Scientist: The target is ferrous iron transport protein A from Saprospirales.

Target sequence: MRLNNYSMHLLQLKKNESARIVDYLDKELASRLLTLGLLPETKLTYIRKAPFGGAHYIKFNGHAIALRENEALSIIIEKI

Starting binder: MSEAEVRRRLREILEKFERIREKYERLAAEGGSEAELRRRRRREKRRLKRQIPAELLEAVRELARRESQ

Backbone model:
Amino acid sequence: MRLNNYSMHLLQLKKNESARIVDYLDKELASRLLTLGLLPETKLTYIRKAPFGGAHYIKFNGHAIALRENEALSIIIEKI
Amino acid sequence: MSEAEVRRRLREILEKFERIREKYERLAAEGGSEAELRRRRRREKRRLKRQIPAELLEAVRELARRESQ
Repeated sequence: MRLNNYSMHLLQLKKNESARIVDYLDKELASRLLTLGLLPETKLTYIRKAPFGGAHYIKFNGHAIALRENEALSIIIEKI
Repeated sequence: MSEAEVRRRLREILEKFERIREKYERLAAEGGSEAELRRRRRREKRRLKRQIPAELLEAVRELARRESQ
């Protein structure tokens, strides 16, 4: 049963698009993501991919952080 | 607040969000309006998020900053 009829992961956002965190694909990664401050219902904006690494920069609550690719793929969002 | 306490409190909060998800999955399986259930679920999640103590959120921010060093 799925109430999230159109689920997206974070990396489907284009540069400067904003979204709200809905869920996480991986419970183990969710614990780490919570430690970074990425809670359900948090609004975030995708900034850019790092030039030479797998890091993805996002902005939320006035801060920017870098996410590893597997972390970013695990974040389920709803586009705003 | 210690790192261990921050992680424990965040896990408790995650469990509360998981209970909201499970509640609404069950309600949807019982045949309710998907649009209404999505609105109710979001409202409950927003209320839970607002109840998170500011001191915990600040401790999370500090922990994240230390890990980036």

All structures and outcomes here come from computation, not from experimental measurement.

Relative to the starting binder, would R38H with S68Q be expected to raise or lower binding?

Colleague: Raise it greatly, most likely. The start has no reliably predicted placement on the target, while this candidate does. Binder His38, in helix 2, rests against target Tyr6 and hydrogen-bonds to target Glu78, and binder Gln68, in helix 3, lies against target Ile65. Neither replacement can be credited alone, and both enter the running best.

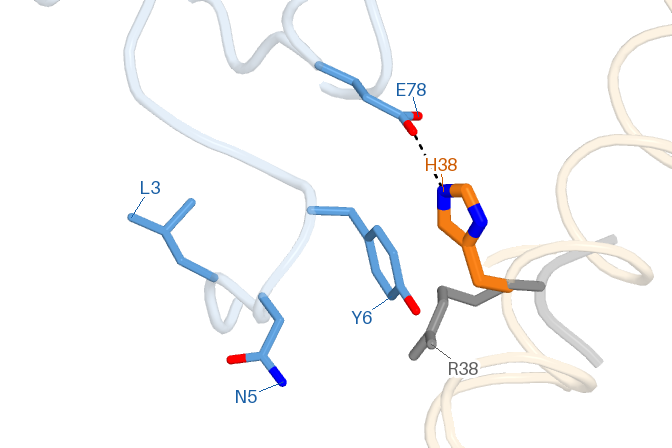
R38H is shown with the old side chain in gray, the new one in orange, and target residues including Tyr6 and Glu78 in blue. Only one of the repeated predictions is pictured each time, with dashes for its possible hydrogen bonds; the text follows the consensus of the predictions, so the two can differ.

Scientist: I'm worried R42A might wreck binding. Should I be?

Colleague: Yes, binding is predicted to worsen sharply. Binder Arg42, in helix 2, forms a salt bridge with target Glu41 and leans on target Arg20 despite their shared charge. With alanine, no dependable complex emerges, suggesting that arginine's reach, charge or both matter here.

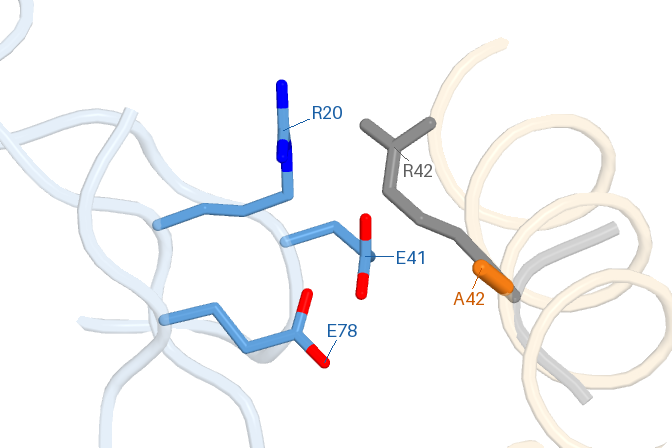
R42A is shown with target Arg20, Glu41 and Glu78.

Scientist: Would the E34Y candidate be preferred over the running best for engaging the target?

Colleague: No, the running best is predicted to bind better. Binder Glu34, in helix 2, hydrogen-bonds to target Asn5 and contacts Tyr6. Tyrosine instead meets target Met1 and Leu3, bonding to the latter's backbone. Other binder residues also gather at Leu3, but binder His38 leaves target Tyr6, and binder Arg41 loses its salt bridge to target Asp23. The new contacts apparently don't repay those losses.

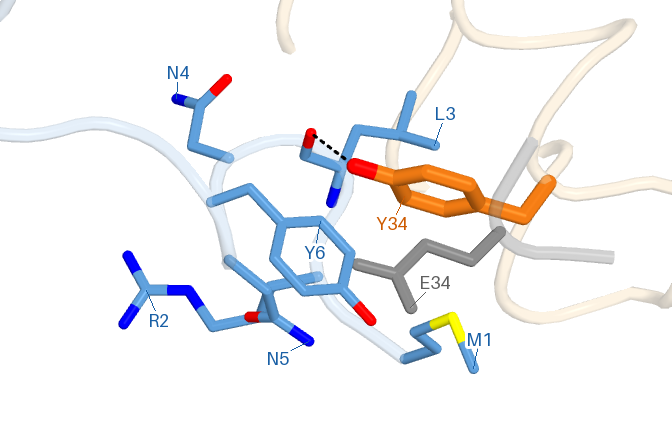
E34Y is shown with target Met1, Leu3, Asn5 and Tyr6.

Scientist: Is the candidate with L14I and E67K a poorer binder than the running best?

Colleague: Yes, far poorer in the prediction, with no trustworthy placement. Binder Leu14, in helix 1, sits against target Ala30 and Leu34, while binder Glu67, in helix 3, grazes target Thr35 and Leu36. Isoleucine's branching near the backbone could spoil the fit, or the charge reversal could be responsible; the pair doesn't separate them.

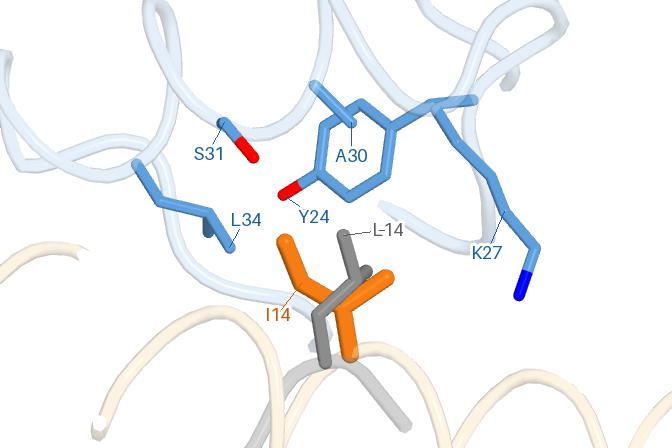
L14I is shown with target Tyr24, Ala30 and Leu34.

Scientist: Would the binder bind better or worse after V60I?

Colleague: Worse, as modelled. Binder Val60, in helix 3, fits against target Thr35. Isoleucine only skims target Leu34, Thr35 and Gly37, and binder Lys49 loses its hydrogen bond to the backbone of target Glu41. The extra carbon may nudge the binder out of position.

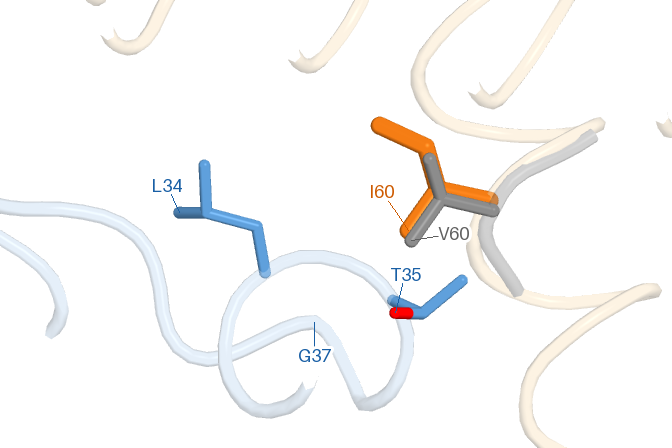
V60I is shown with target Leu34, Thr35 and Gly37.

Scientist: Would H38K with A64V be expected to raise or lower binding against the running best?

Colleague: Lower it greatly, most likely, leaving no clear binding arrangement. Lysine removes the binder ring that meets target Tyr6 and Glu78, and valine enlarges binder Ala64, where helix 3 touches target Leu36. Either change could be disruptive.

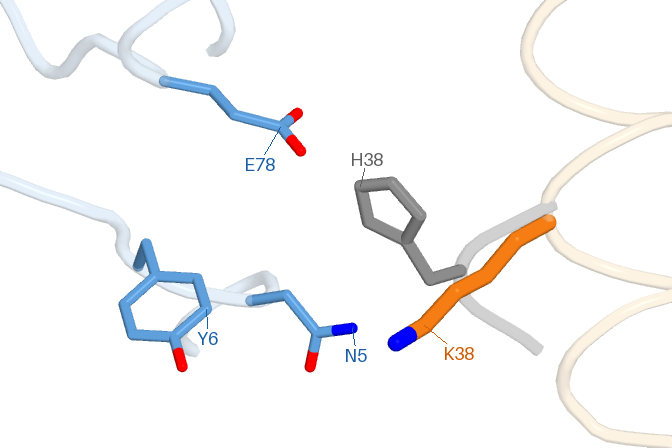
H38K is shown with target Asn5, Tyr6 and Glu78.

Scientist: Should I worry that R42E might wreck binding?

Colleague: Yes, predicted binding is much worse, and the placement becomes uncertain. Glutamate might suit target Arg20, but it puts a negative charge where the binder paired with target Glu41. Since alanine also fares badly, losing arginine may be enough without any added repulsion.

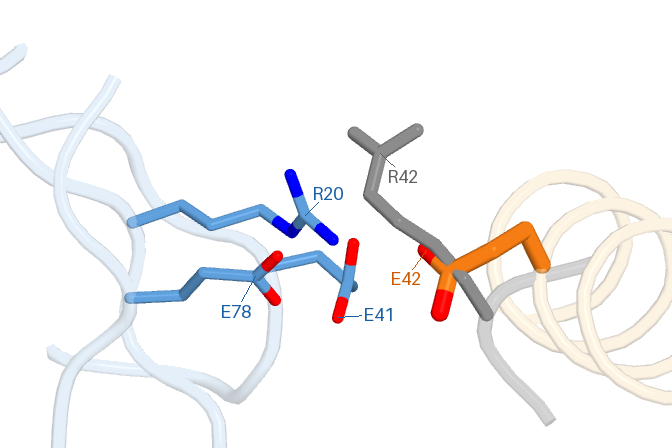
R42E is shown with target Arg20, Glu41 and Glu78.

Scientist: Would a candidate with H38S and R42K be preferred over the running best?

Colleague: No, the running best is expected to bind far better; this candidate finds no convincing fit. Serine lacks histidine's ring and reach toward target Tyr6 and Glu78. Lysine keeps a positive charge for target Glu41 but lacks arginine's flat, hydrogen-bonding head. The blame could lie with either or both.

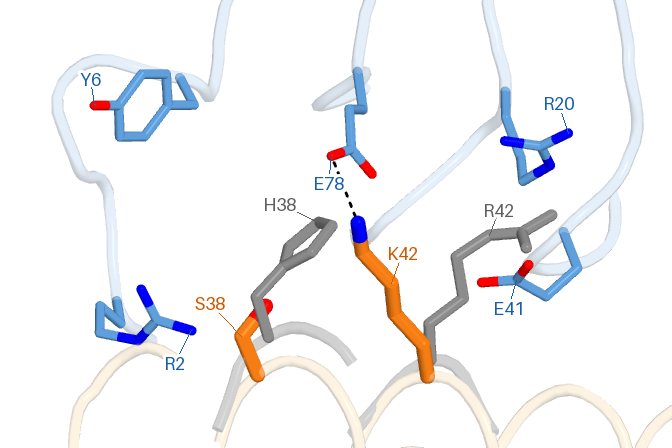
R42K and H38S are shown with target Tyr6, Arg20, Glu41 and Glu78.

Scientist: Is the candidate with A64V alone a poorer binder?

Colleague: Yes, it is predicted to be far poorer, with no reliable placement. Binder Ala64 probably sits too close to target Leu36 to make room for a branched side chain. This replacement could account for the earlier result with H38K, so that lysine's own effect remains unknown.

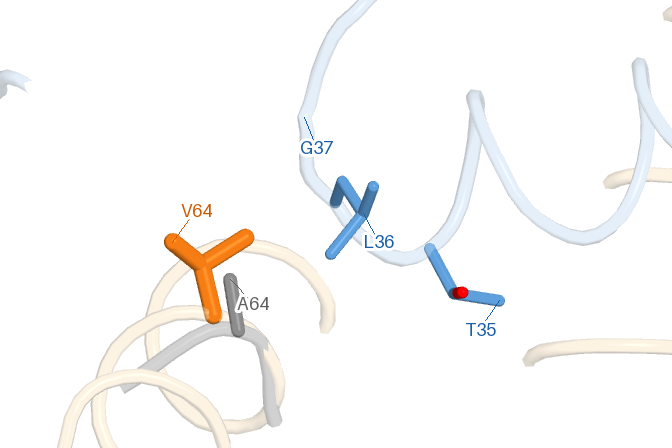
A64V is shown with target Thr35, Leu36 and Gly37.

Scientist: Would binding be better or worse after K49H?

Colleague: Worse, by the prediction. Binder Lys49, in helix 2, lies along target Glu41 and hydrogen-bonds to its backbone. Histidine keeps the contact without the bond, and binder Arg61 gains a contact with target His63. A long, flexible, positive side chain may suit this acidic spot better than a ring.

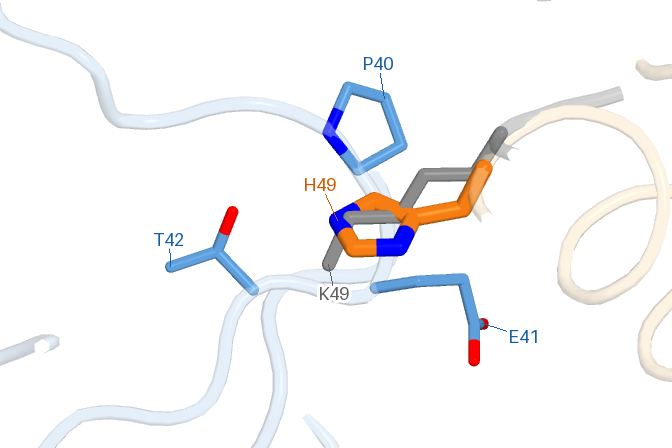
K49H is shown with target Pro40, Glu41 and Thr42.

Scientist: Relative to the running best, would E18D raise or lower binding?

Colleague: Neither; predicted binding is about unchanged, so Glu18 stays. This binder residue in helix 1 forms a salt bridge with target Lys27. The shorter aspartate loses it and sits near the similarly charged target Asp23, which suggests the bridge contributes little.

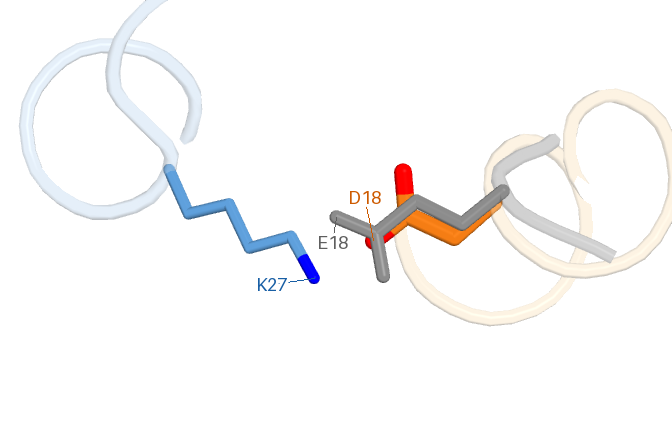
E18D is shown with target Lys27.

Scientist: I'm worried K45S might wreck binding. Should I be?

Colleague: No, it is predicted to enhance binding greatly, and it joins the running best. Binder Lys45, in helix 2, has a salt bridge with target Glu41, whereas serine simply touches that residue. Elsewhere, binder Arg11 gains a hydrogen bond to target Ser31, binder Arg21 meets target Asp23, and binder Arg41 moves its salt bridge from target Asp23 to Glu78. Binder Leu14 and Arg46 ease away from target Ala30 and Glu41, respectively. A smaller side chain may let the whole interface settle more favorably.

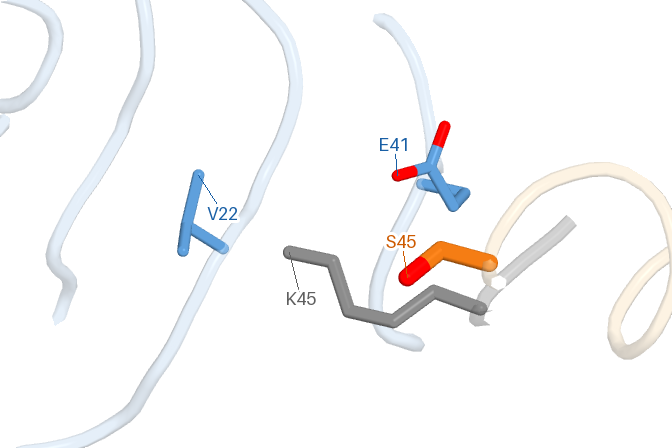
K45S is shown with target Val22 and Glu41.

Scientist: Would the E18K candidate be preferred over this running best?

Colleague: No, the running best is predicted to bind far better. Binder Glu18 now only brushes target Lys27, and lysine makes no lasting contact. Binder Leu10 and Arg11 lose their holds on target Thr35 and Ser31, although binder Arg42 gains a salt bridge to target Glu78. Positive charge near Lys27 may push helix 1 away.

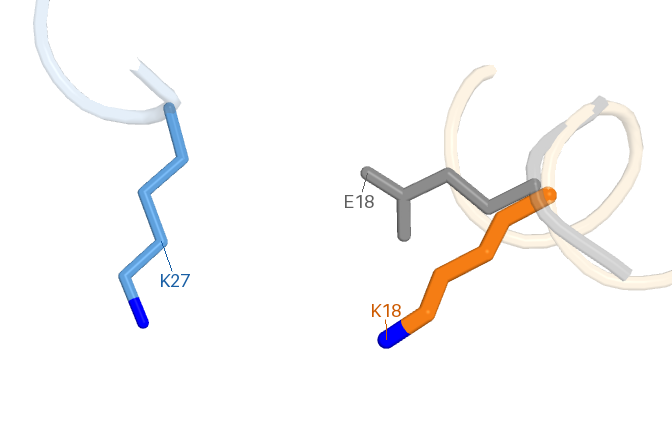
E18K is shown with target Lys27.

Scientist: Is the candidate with E18Q and E67L a poorer binder than the running best?

Colleague: No, it is predicted to be better, and both replacements carry forward. Binder Gln18 lightly touches target Asp23 instead of Lys27. Binder Glu67 has by now formed a salt bridge with target Arg32, which leucine trades for a glancing contact with target Thr35. Binder Arg11 also loses its bond to target Ser31. These contacts don't explain the gain, and neither replacement is isolated.

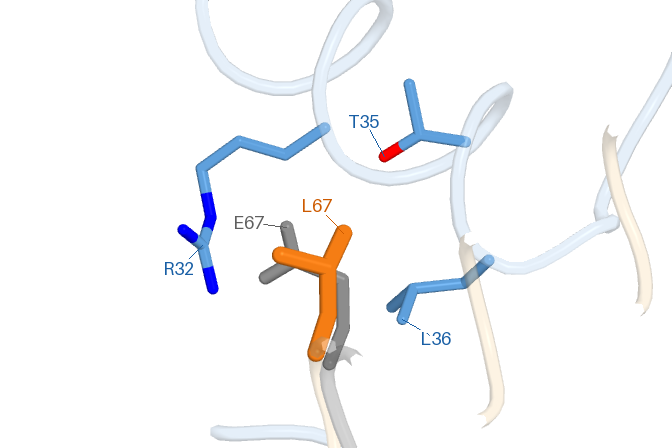
E67L is shown with target Arg32, Thr35 and Leu36.

Scientist: Would the binder bind better or worse after R41Q?

Colleague: Neither; it is expected to be similar, so Arg41 stays. Glutamine at this helix 2 position gives up the salt bridge to target Glu78 and finds no consistent partner, while binder Phe17 gains contact with target Glu41. The bridge seems dispensable, or its loss is offset.

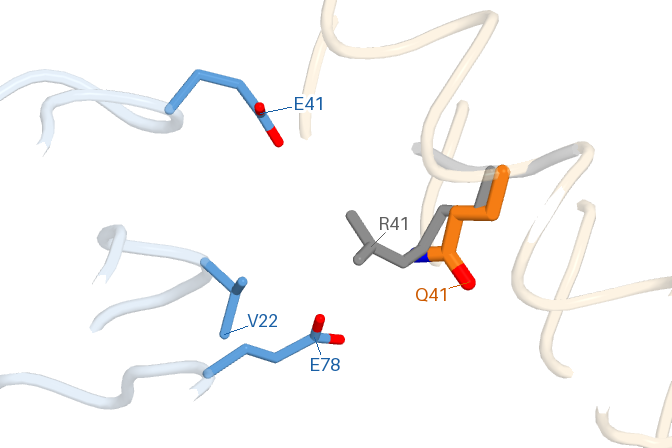
R41Q is shown with target Val22, Glu41 and Glu78.

Scientist: Would H38R with K49Y be expected to raise or lower binding?

Colleague: Lower it greatly, most likely. Binder Arg38 contacts and hydrogen-bonds to target Tyr6 but lacks histidine's link to target Glu78. Binder Tyr49 touches target Glu41 without bonding to its backbone. Despite new contacts along helix 1, binder Leu10, Glu34 and Arg42 lose interactions with target Thr35, Asn5 and Glu41, respectively. The disturbance is broad and can't be assigned to one replacement.

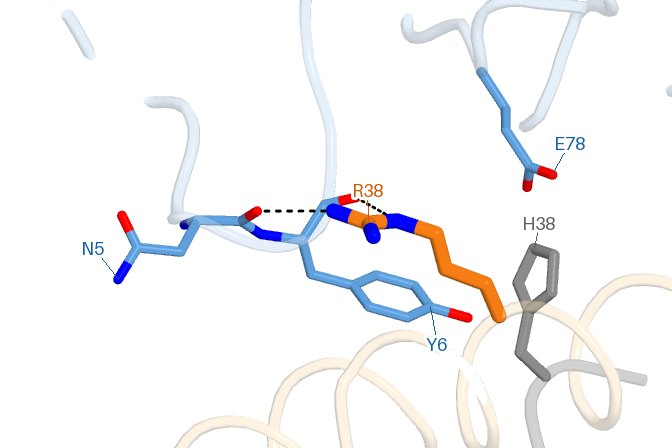
H38R is shown with target Asn5, Tyr6 and Glu78.

Scientist: Should I be worried that L14Y might wreck binding?

Colleague: No, predicted binding improves, and this becomes the running best. Binder Leu14 lies against target Tyr24 and Leu34. Tyrosine keeps those, adds target Ala30 and Asp23, and hydrogen-bonds to target Asp23 and Lys27. A ring tipped with a hydroxyl seems to suit this nonpolar patch with its charged rim, even though binder Lys49 loses its bond to the target backbone.

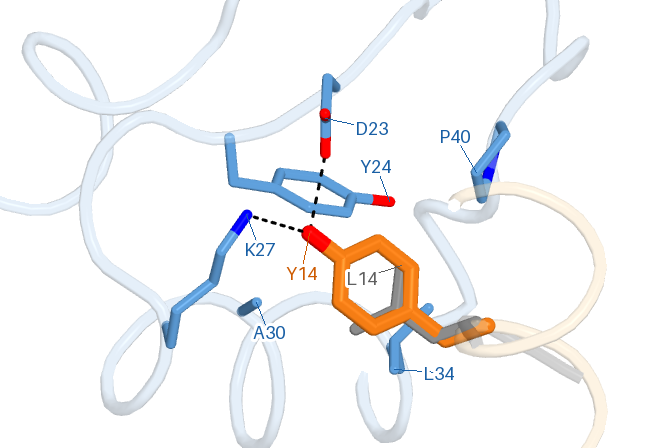
L14Y is shown with target Asp23, Tyr24, Lys27, Ala30 and Leu34.

Scientist: Would a candidate with R46Q and L56F be preferred over the running best?

Colleague: No; neither is predicted to bind better, so the running best stands. Binder position 46, in helix 2, grazes target Glu41 either way, with glutamine also brushing target Arg20. Position 56, in helix 3, has no persistent target contact before or after. Binder Arg42 loses its salt bridges to target Glu41 and Glu78, perhaps offset by binder Arg61 hydrogen-bonding to target His63.

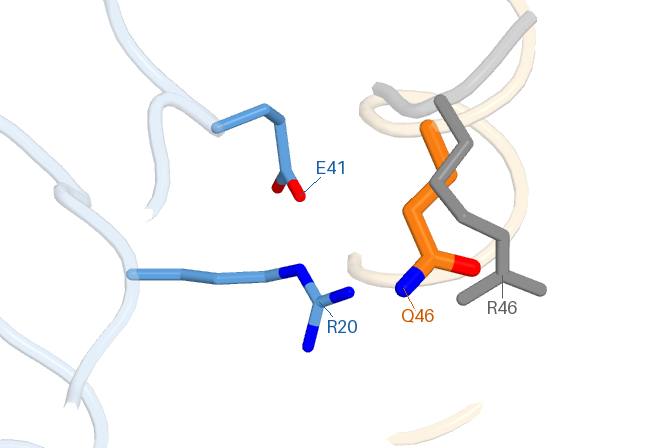
R46Q is shown with target Arg20 and Glu41.

Scientist: Is the K49R candidate a poorer binder than the running best?

Colleague: No, it is modelled as roughly equivalent, and Lys49 stays. Arginine keeps the contact with target Glu41 and bonds to the backbone of target Pro40. However, binder Arg42 loses its bridge to Glu41, and binder Arg46 approaches the positive target Arg20, so gains and losses may cancel.

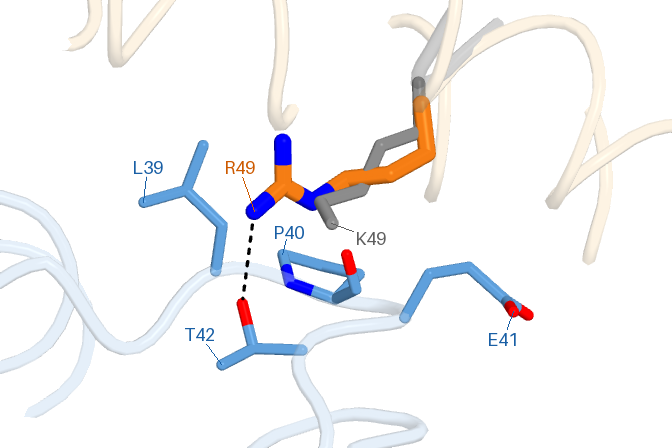
K49R is shown with target Leu39, Pro40, Glu41 and Thr42.

Scientist: Which design comes out best overall?

Colleague: The one carrying L14Y, E18Q, R38H, K45S, E67L and S68Q. It is predicted to bind far better than the start, with a confidently modelled interface.

Final binder: MSEAEVRRRLREIYEKFQRIREKYERLAAEGGSEAELHRRRRRESRRLKRQIPAELLEAVRELARRLQQ

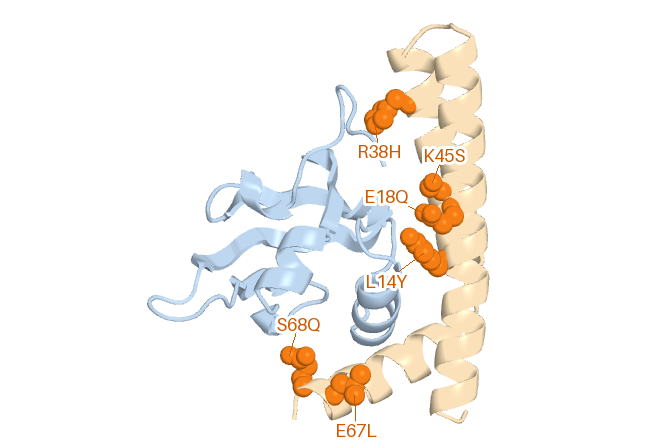
The final complex is shown with the target in pale blue, the binder in pale orange, and side chains that differ from the start as orange spheres.

Scientist: What does this target want from a binder?

Colleague: On binder helix 1, the predictions favor Tyr14, combining nonpolar packing with hydrogen bonds to target Asp23 and Lys27. Around it, binder Leu10 covers target Leu34, Thr35 and Leu39, binder Phe17 meets target Pro40, and binder Arg21 pairs with target Asp23, though no replacement tests those three. Position 18 accepts an acid or glutamine, but lysine is disfavored.

On helix 2, they favor binder Glu34 toward target Asn5, Arg42 among target Arg20, Glu41 and Glu78, a small serine at 45, and lysine or arginine at 49. Binder His38 against target Tyr6 and Glu78 also looks valuable, although it never changes alone. On helix 3, they favor compact Val60 and Ala64, facing the target's Thr35 and Leu36 region.

The predictions argue against enlarging those two, removing Arg42, or putting rings at 34 or 49. They also caution against judging by salt bridges alone, since several disappear while predicted binding holds or improves.